Minibinder designs against a cyanobacterial DUF4367 protein

The target is a DUF4367 domain-containing protein from Cyanobacteriota.

Target sequence: MAGNQLLKLGLIGLGMGNIVAGMPALAAPAPVFEPMIDELATSKFEIRLPTSIPADVELYPFSRPIHPGIHILTVGTTPECSGERCLAFNIVTIPEPNTWPTPEENRLTPLTPIVLGNGIQGYTAEARGFASVEWMQDGTLYILNYSTELLSFEDAIAMATSMAIEPPVSESQ

Starting binder: MLTLEEVKEKIRRDFEEYPGDIDTIFNVGTTGSRKIRQMLGRPPTKEEFEEIYRLYKEAKERRERR

Every structure here is computed, and every verdict on binding is inferred from those models rather than measured.

1. What does Gly20→Ala + Thr24→Ala do? In binder helix 2, Gly20 shares a backbone hydrogen bond with target Ser82, and Thr24 touches target Leu87 and Asn145. Prediction: The design ranks far better than the start and becomes the current lead. Ala20 rests against target Cys81, Ser82 and Gly83, while Ala24 makes only light contact. Methyl groups may suit this close approach, though either change could be responsible.

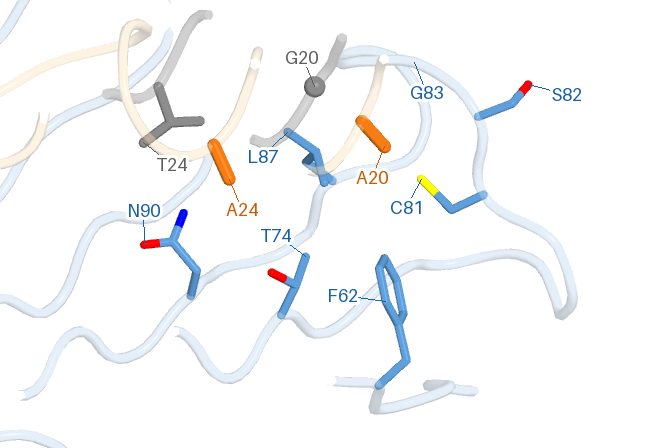
Gly20→Ala + Thr24→Ala, with old side chains gray, new ones orange, and target residues including Ser82 and Leu87 blue. Only one of the repeated predictions is pictured each time, with dashes for its possible hydrogen bonds; the discussion ignores those that don't recur across predictions.

2. How does Asp14→Leu + Lys35→Val fare? Asp14, in binder helix 1, grazes target Ile66; Lys35, in helix 3, touches target His67 and Ile70. Prediction: It ranks better and takes over as the current lead. The binder shifts, with Leu14 against target Ile66 and Val35 against Ile70. These isoleucines plausibly prefer nonpolar neighbors to charged ones.

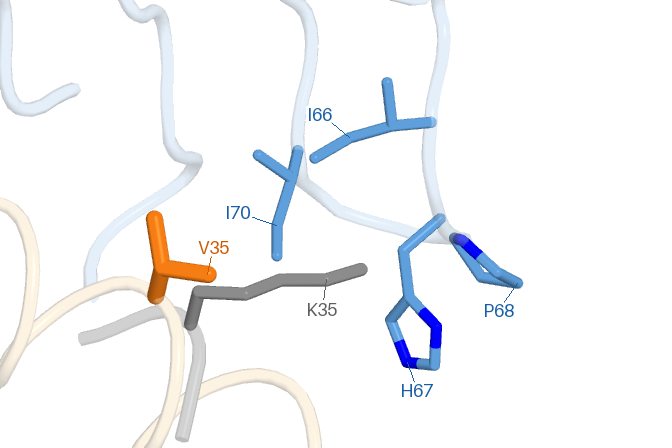
Lys35→Val beside target His67 and Ile70.

3. What about Leu2→Asn + Leu14→Tyr + Asp21→Met + Ile25→Ser? The leucines touch target His67 and Ile66, respectively. In helix 2, Asp21 salt-bridges target Arg64 and hydrogen-bonds to Thr74 and Asn90, while binder Ile25 grazes target Ile72. Prediction: This ranks far worse. In a shifted pose, Ser25 bonds to target Asn90, but Met21 cannot pair with target Arg64's charge, a likely part of the cost.

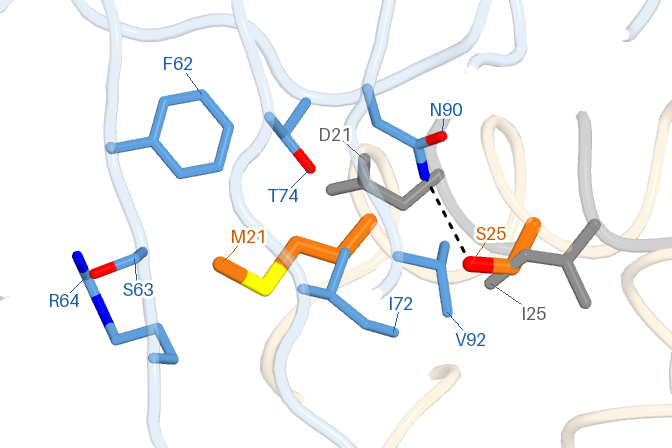
Asp21→Met + Ile25→Ser near target Arg64, Ile72 and Asn90.

4. Where does Ala20→Gly + Gln38→Glu land? In the current lead, Ala20 meets target Gly83 and Glu84; Gln38, in helix 3, hydrogen-bonds to target Gly69's backbone. Prediction: It ranks far worse. Gly20 hardly reaches the target, and Glu38 stays against target Ile70 and Ile94 without the hydrogen bond. Both the missing methyl and a charge beside nonpolar residues could hurt.

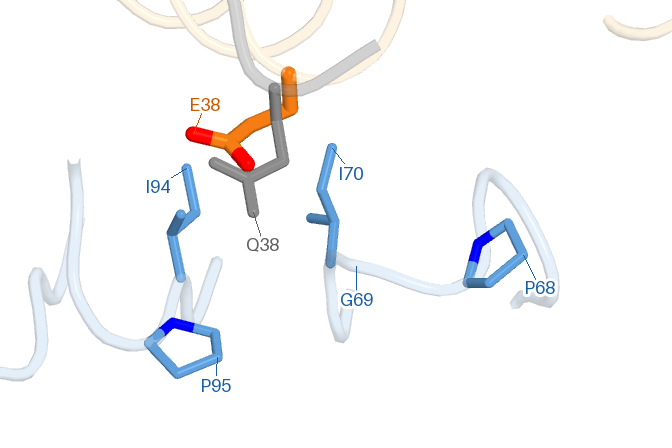
Gln38→Glu near target Gly69, Ile70 and Ile94.

5. What follows from Arg34→Val + Met39→His in helix 3? Arg34 salt-bridges target Glu96, bonds to Thr99's backbone and lies against Trp100; binder Met39 touches target His67 and Ile70. Prediction: The pair ranks far worse. Val34 reaches only target Ile94, and His39 keeps only target His67. Valine probably lacks the length and charge this site favors.

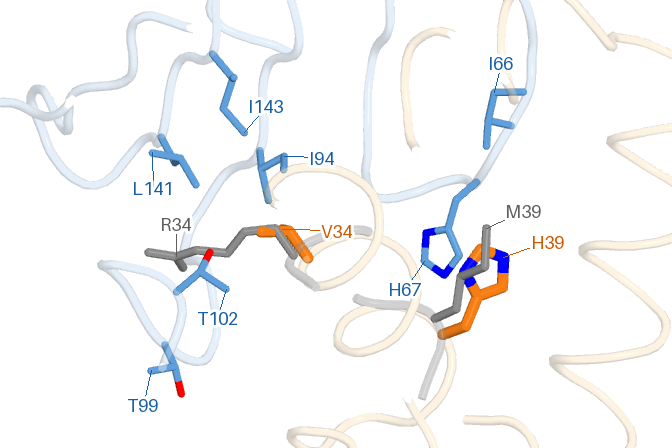
Arg34→Val + Met39→His near target His67, Ile94 and Thr99.

6. How does Leu14→Asp + Ala20→Gly compare? Leu14 sits against target Ile66, and Ala20 against target Glu84. Prediction: Restoring these two starting residues ranks far worse. Both make only faint contact, suggesting that the lost nonpolar packing matters at one or both positions.

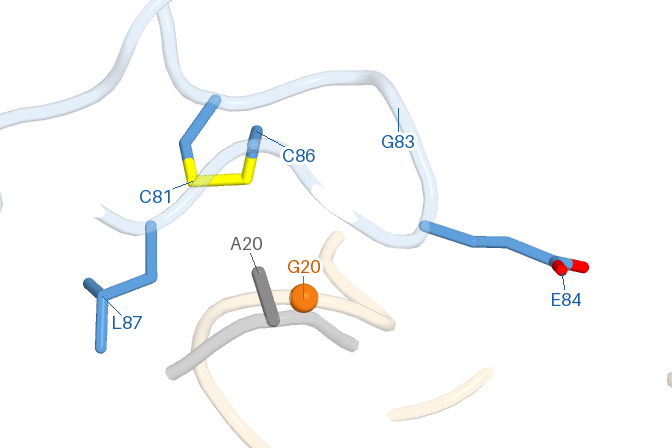
Ala20→Gly near target Gly83 and Glu84.

7. What happens with Ala20→Arg + Thr30→Lys? Ala20 shares a backbone hydrogen bond with target Gly83; Thr30, early in helix 3, touches target Leu111 and bonds to Glu134. Prediction: The ranking is far worse. Arg20 lies along target Cys81, Glu84 and Cys86, while Lys30 touches only target Thr109. Neither forms a salt bridge, and both may be too long here.

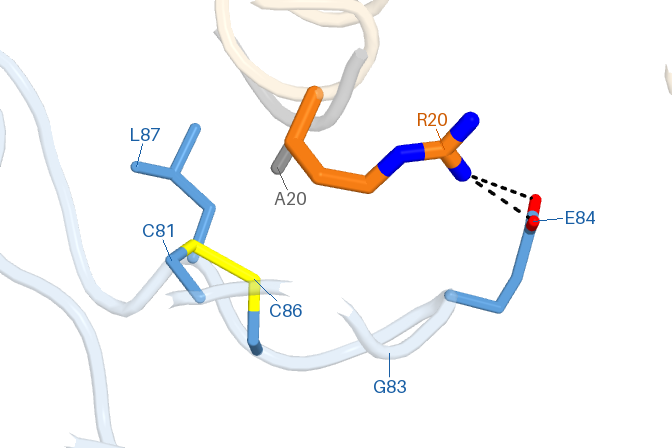
Ala20→Arg near target Cys81, Glu84 and Cys86.

8. What comes of Tyr18→Arg + Thr30→Ser + Lys46→Leu + Phe49→Tyr? Binder loop residue Tyr18 touches target Arg64, and Thr30 bonds to target Glu134. In helix 4, Lys46 has no lasting partner and Phe49 touches target Leu108. Prediction: This design ranks better and becomes the current lead. The pose shifts: Ser30 meets target Glu105 and Thr109, Leu46 grazes target Arg107, and Tyr49 stays on target Leu108. Arg18 touches target Phe62 and the like-charged Arg64, which gains a salt bridge with binder Glu17. The benefit may lie in this overall reseating.

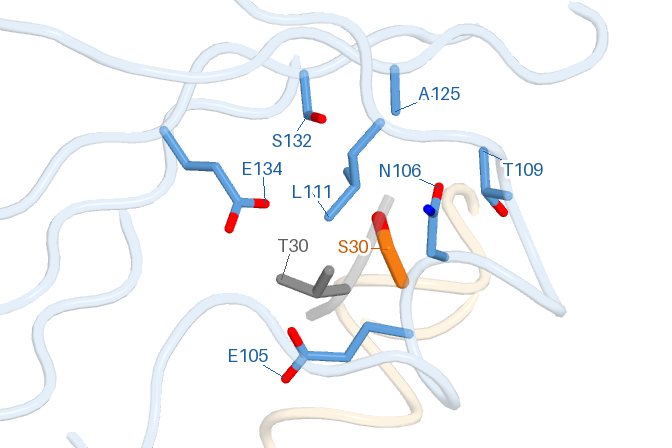
Thr30→Ser near target Glu105, Thr109 and Glu134.

9. How does Glu17→Trp + Ala24→Val + Ser33→Ala + Gln38→Arg rank? In order, the old residues meet target Arg64, Leu87 and Asn90, Glu105, and the Ile70/Ile94 pair. Prediction: Far worse than the current lead. Trp17 touches target Arg64 without a salt bridge, Val24 reaches target Phe130, and Ala33 nearly loses target Glu105. Lost charge pairing and extra bulk at binder position 24 are possible causes.

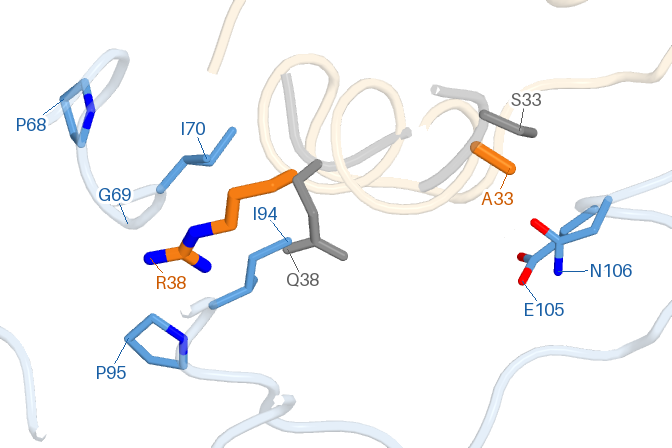
Ser33→Ala + Gln38→Arg near target Ile70, Ile94 and Glu105.

10. What is the effect of Ser30→Val + Lys57→Glu? Ser30 touches target Glu105 and makes a backbone hydrogen bond with Thr109; binder Lys57, in helix 4, has no consistent contact. Prediction: The design ranks far worse. Val30 trades both partners for target Leu111, and Glu57 skims target Arg128. Binder position 30 may prefer a polar side chain, although that change is not isolated.

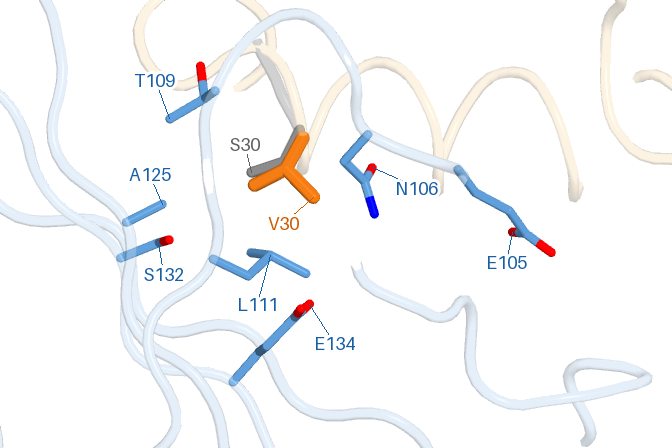
Ser30→Val near target Glu105, Thr109 and Leu111.

11. Where does Leu2→Ala + Ala24→Asp + Ser30→Asp + Val35→Arg stand? The old residues touch target His67, Leu87, Glu105 and Ile70, respectively. Prediction: It ranks far worse. The binder cannot be placed reliably on the target, so contacts offer no explanation.

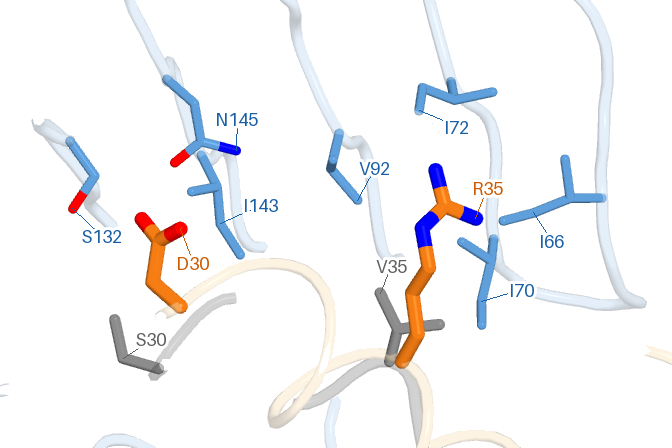
Ser30→Asp + Val35→Arg overlaid on the current lead's pose, near target Ile70 and Ser132.

12. What about Arg34→Ser + Tyr49→Phe? Arg34 now salt-bridges target Glu105, bonds to Thr99's backbone and lies across Ile94, Trp100 and Leu141; binder Tyr49 touches target Leu108. Prediction: The result ranks far worse. Phe49 keeps its partner, whereas Ser34 scarcely reaches the target, making the arginine's loss the likelier cause.

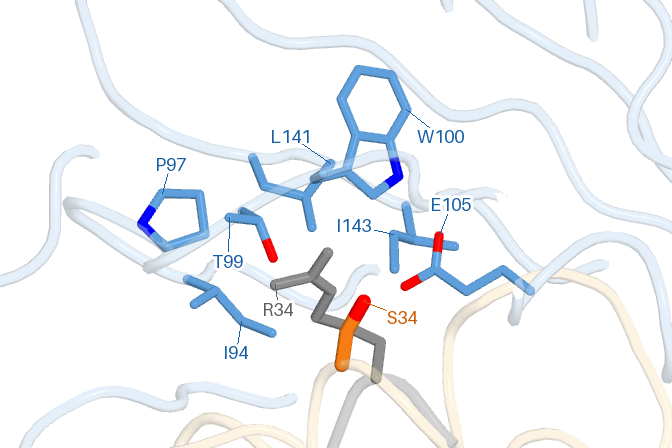
Arg34→Ser near target Trp100, Glu105 and Leu141.

13. How does Asn27→Tyr + Val35→Trp fare? Asn27, in helix 2, touches target Phe130, and Val35 touches target Ile70. Prediction: Together they rank far worse. Both contacts persist and Trp35 adds target Ile66 and His67, but binder Leu2 and Lys10 lose their hold on that stretch. The large ring may displace them.

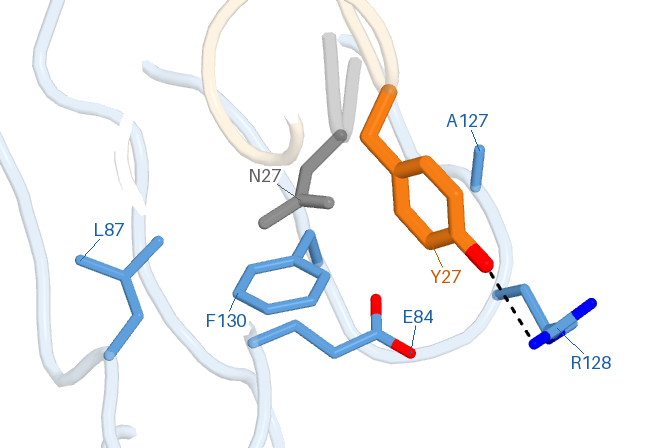
Asn27→Tyr near target Leu87 and Phe130.

14. What does Thr31→His + Arg34→Trp + Leu46→Trp + Lys60→His do? Thr31, in helix 3, bonds to target Asn145, and Leu46 grazes target Leu108. Arg34 and helix 4's Lys60 salt-bridge target Glu105 and Glu84, respectively. Prediction: This set ranks far worse. His31 adds a bond to target Glu134 and both tryptophans find contacts, but the two original salt bridges vanish, perhaps outweighing those gains.

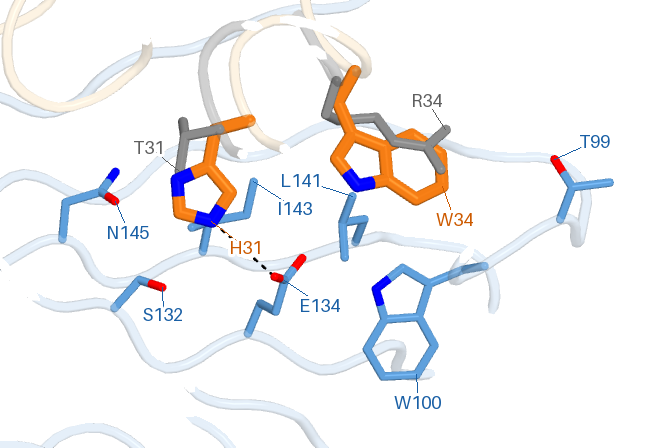
Thr31→His + Arg34→Trp near target Trp100, Glu134 and Asn145.

15. What follows from Lys10→Leu + Arg18→Glu + Ala20→Gly + Met39→Arg? Lys10, in helix 1, bonds to target His67 and Ile66's backbone. The other three touch target Arg64, Cys81 and Ile70, respectively. Prediction: The design ranks far worse. The pose shifts and Arg39 bonds to target His67, but Leu10 disengages while Glu18 and Gly20 make only glancing contact. These losses probably add up.

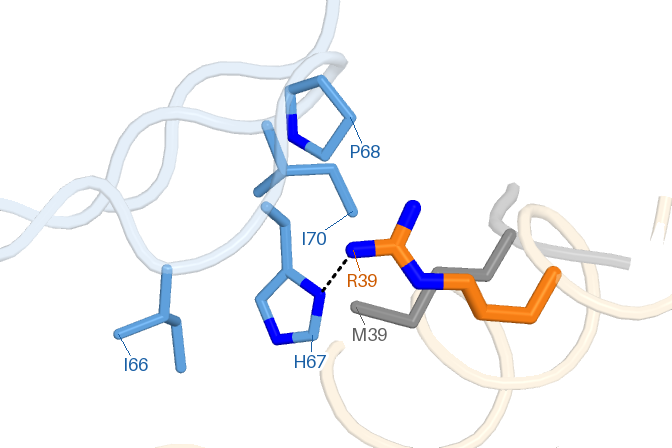
Met39→Arg near target His67 and Pro68.

16. How does Ala20→Gly + Ala24→Leu compare? Ala20 touches target Cys81 and Ser82; Ala24 touches target Leu87 and makes a backbone hydrogen bond with Asn90. Prediction: It ranks far worse. Gly20 loses close contact, and Leu24 reaches target Phe130 and Asn145 but gives up the hydrogen bond. Leucine may crowd the site, while flexible glycine may weaken the helix.

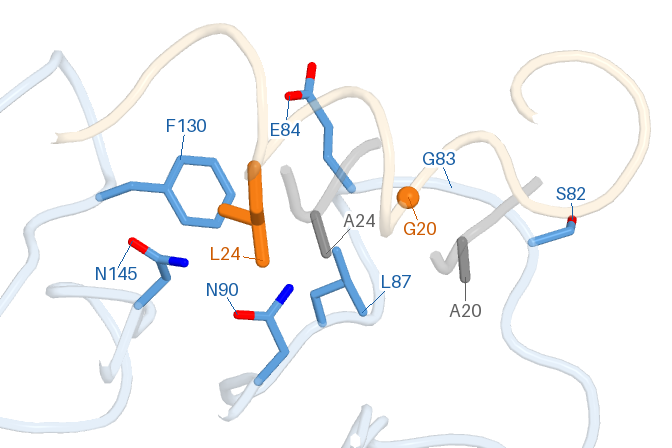
Ala20→Gly + Ala24→Leu near target Ser82, Leu87 and Asn90.

17. What happens with Lys10→Tyr + Ala20→Thr + Ser30→Asn + Leu46→Trp? Lys10 bonds to target Ile66 and His67, Ala20 touches target Cys81, Ser30 meets target Glu105, and Leu46 grazes target Leu108. Prediction: The combination ranks far worse. Thr20 bonds to the target backbone from Cys81 to Gly83, and Asn30 to target Ser132 and Glu134. However, binder Leu2 and Leu14 lose their contacts, which may cost more than the new bonds return.

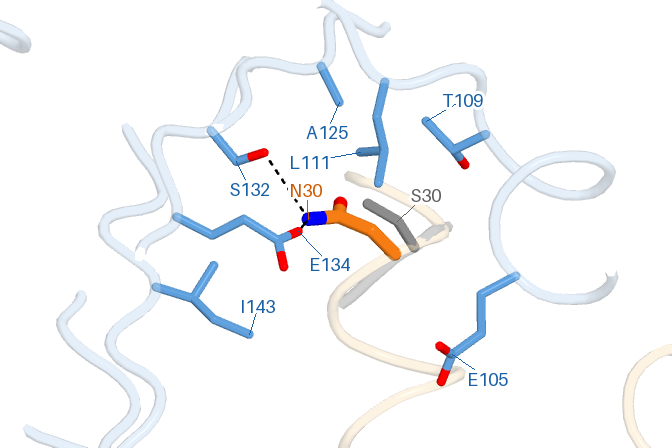
Ser30→Asn near target Thr109, Ser132 and Glu134.

Design 8, which also carries the changes of designs 1 and 2, is the best overall. It ranks far better than the start, and its interface is confidently predicted.

Final sequence: MLTLEEVKEKIRRLFEERPADIDAIFNVGSTGSRVIRQMLGRPPTLEEYEEIYRLYKEAKERRERR

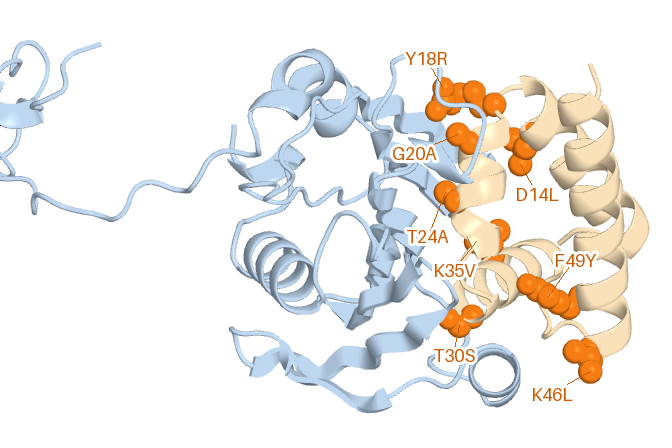
The final complex, with the target pale blue, the binder pale orange, and side chains that differ from the start as orange spheres.

The predictions favor alanine at binder positions 20 and 24, where helix 2 approaches target Cys81, Ser82 and Leu87, and a small polar residue such as serine at binder position 30. They favor moderate nonpolar side chains, Leu14 and Val35, against target Ile66 and Ile70. Binder Arg34 appears central, combining a long reach across target Trp100 with a salt bridge to Glu105. Around it, binder Glu17 and Asp21 pair with target Arg64, and binder Lys10 bonds to target Ile66 and His67.

Designs rank worse when they carry glycine, arginine or threonine at binder position 20, enlarge position 24, replace Arg34, or put charge or a large ring at position 35. Because the changes always come in groups, these preferences are inferences, but predicted binding seems to reward a close fit more than added bulk or extra hydrogen bonds.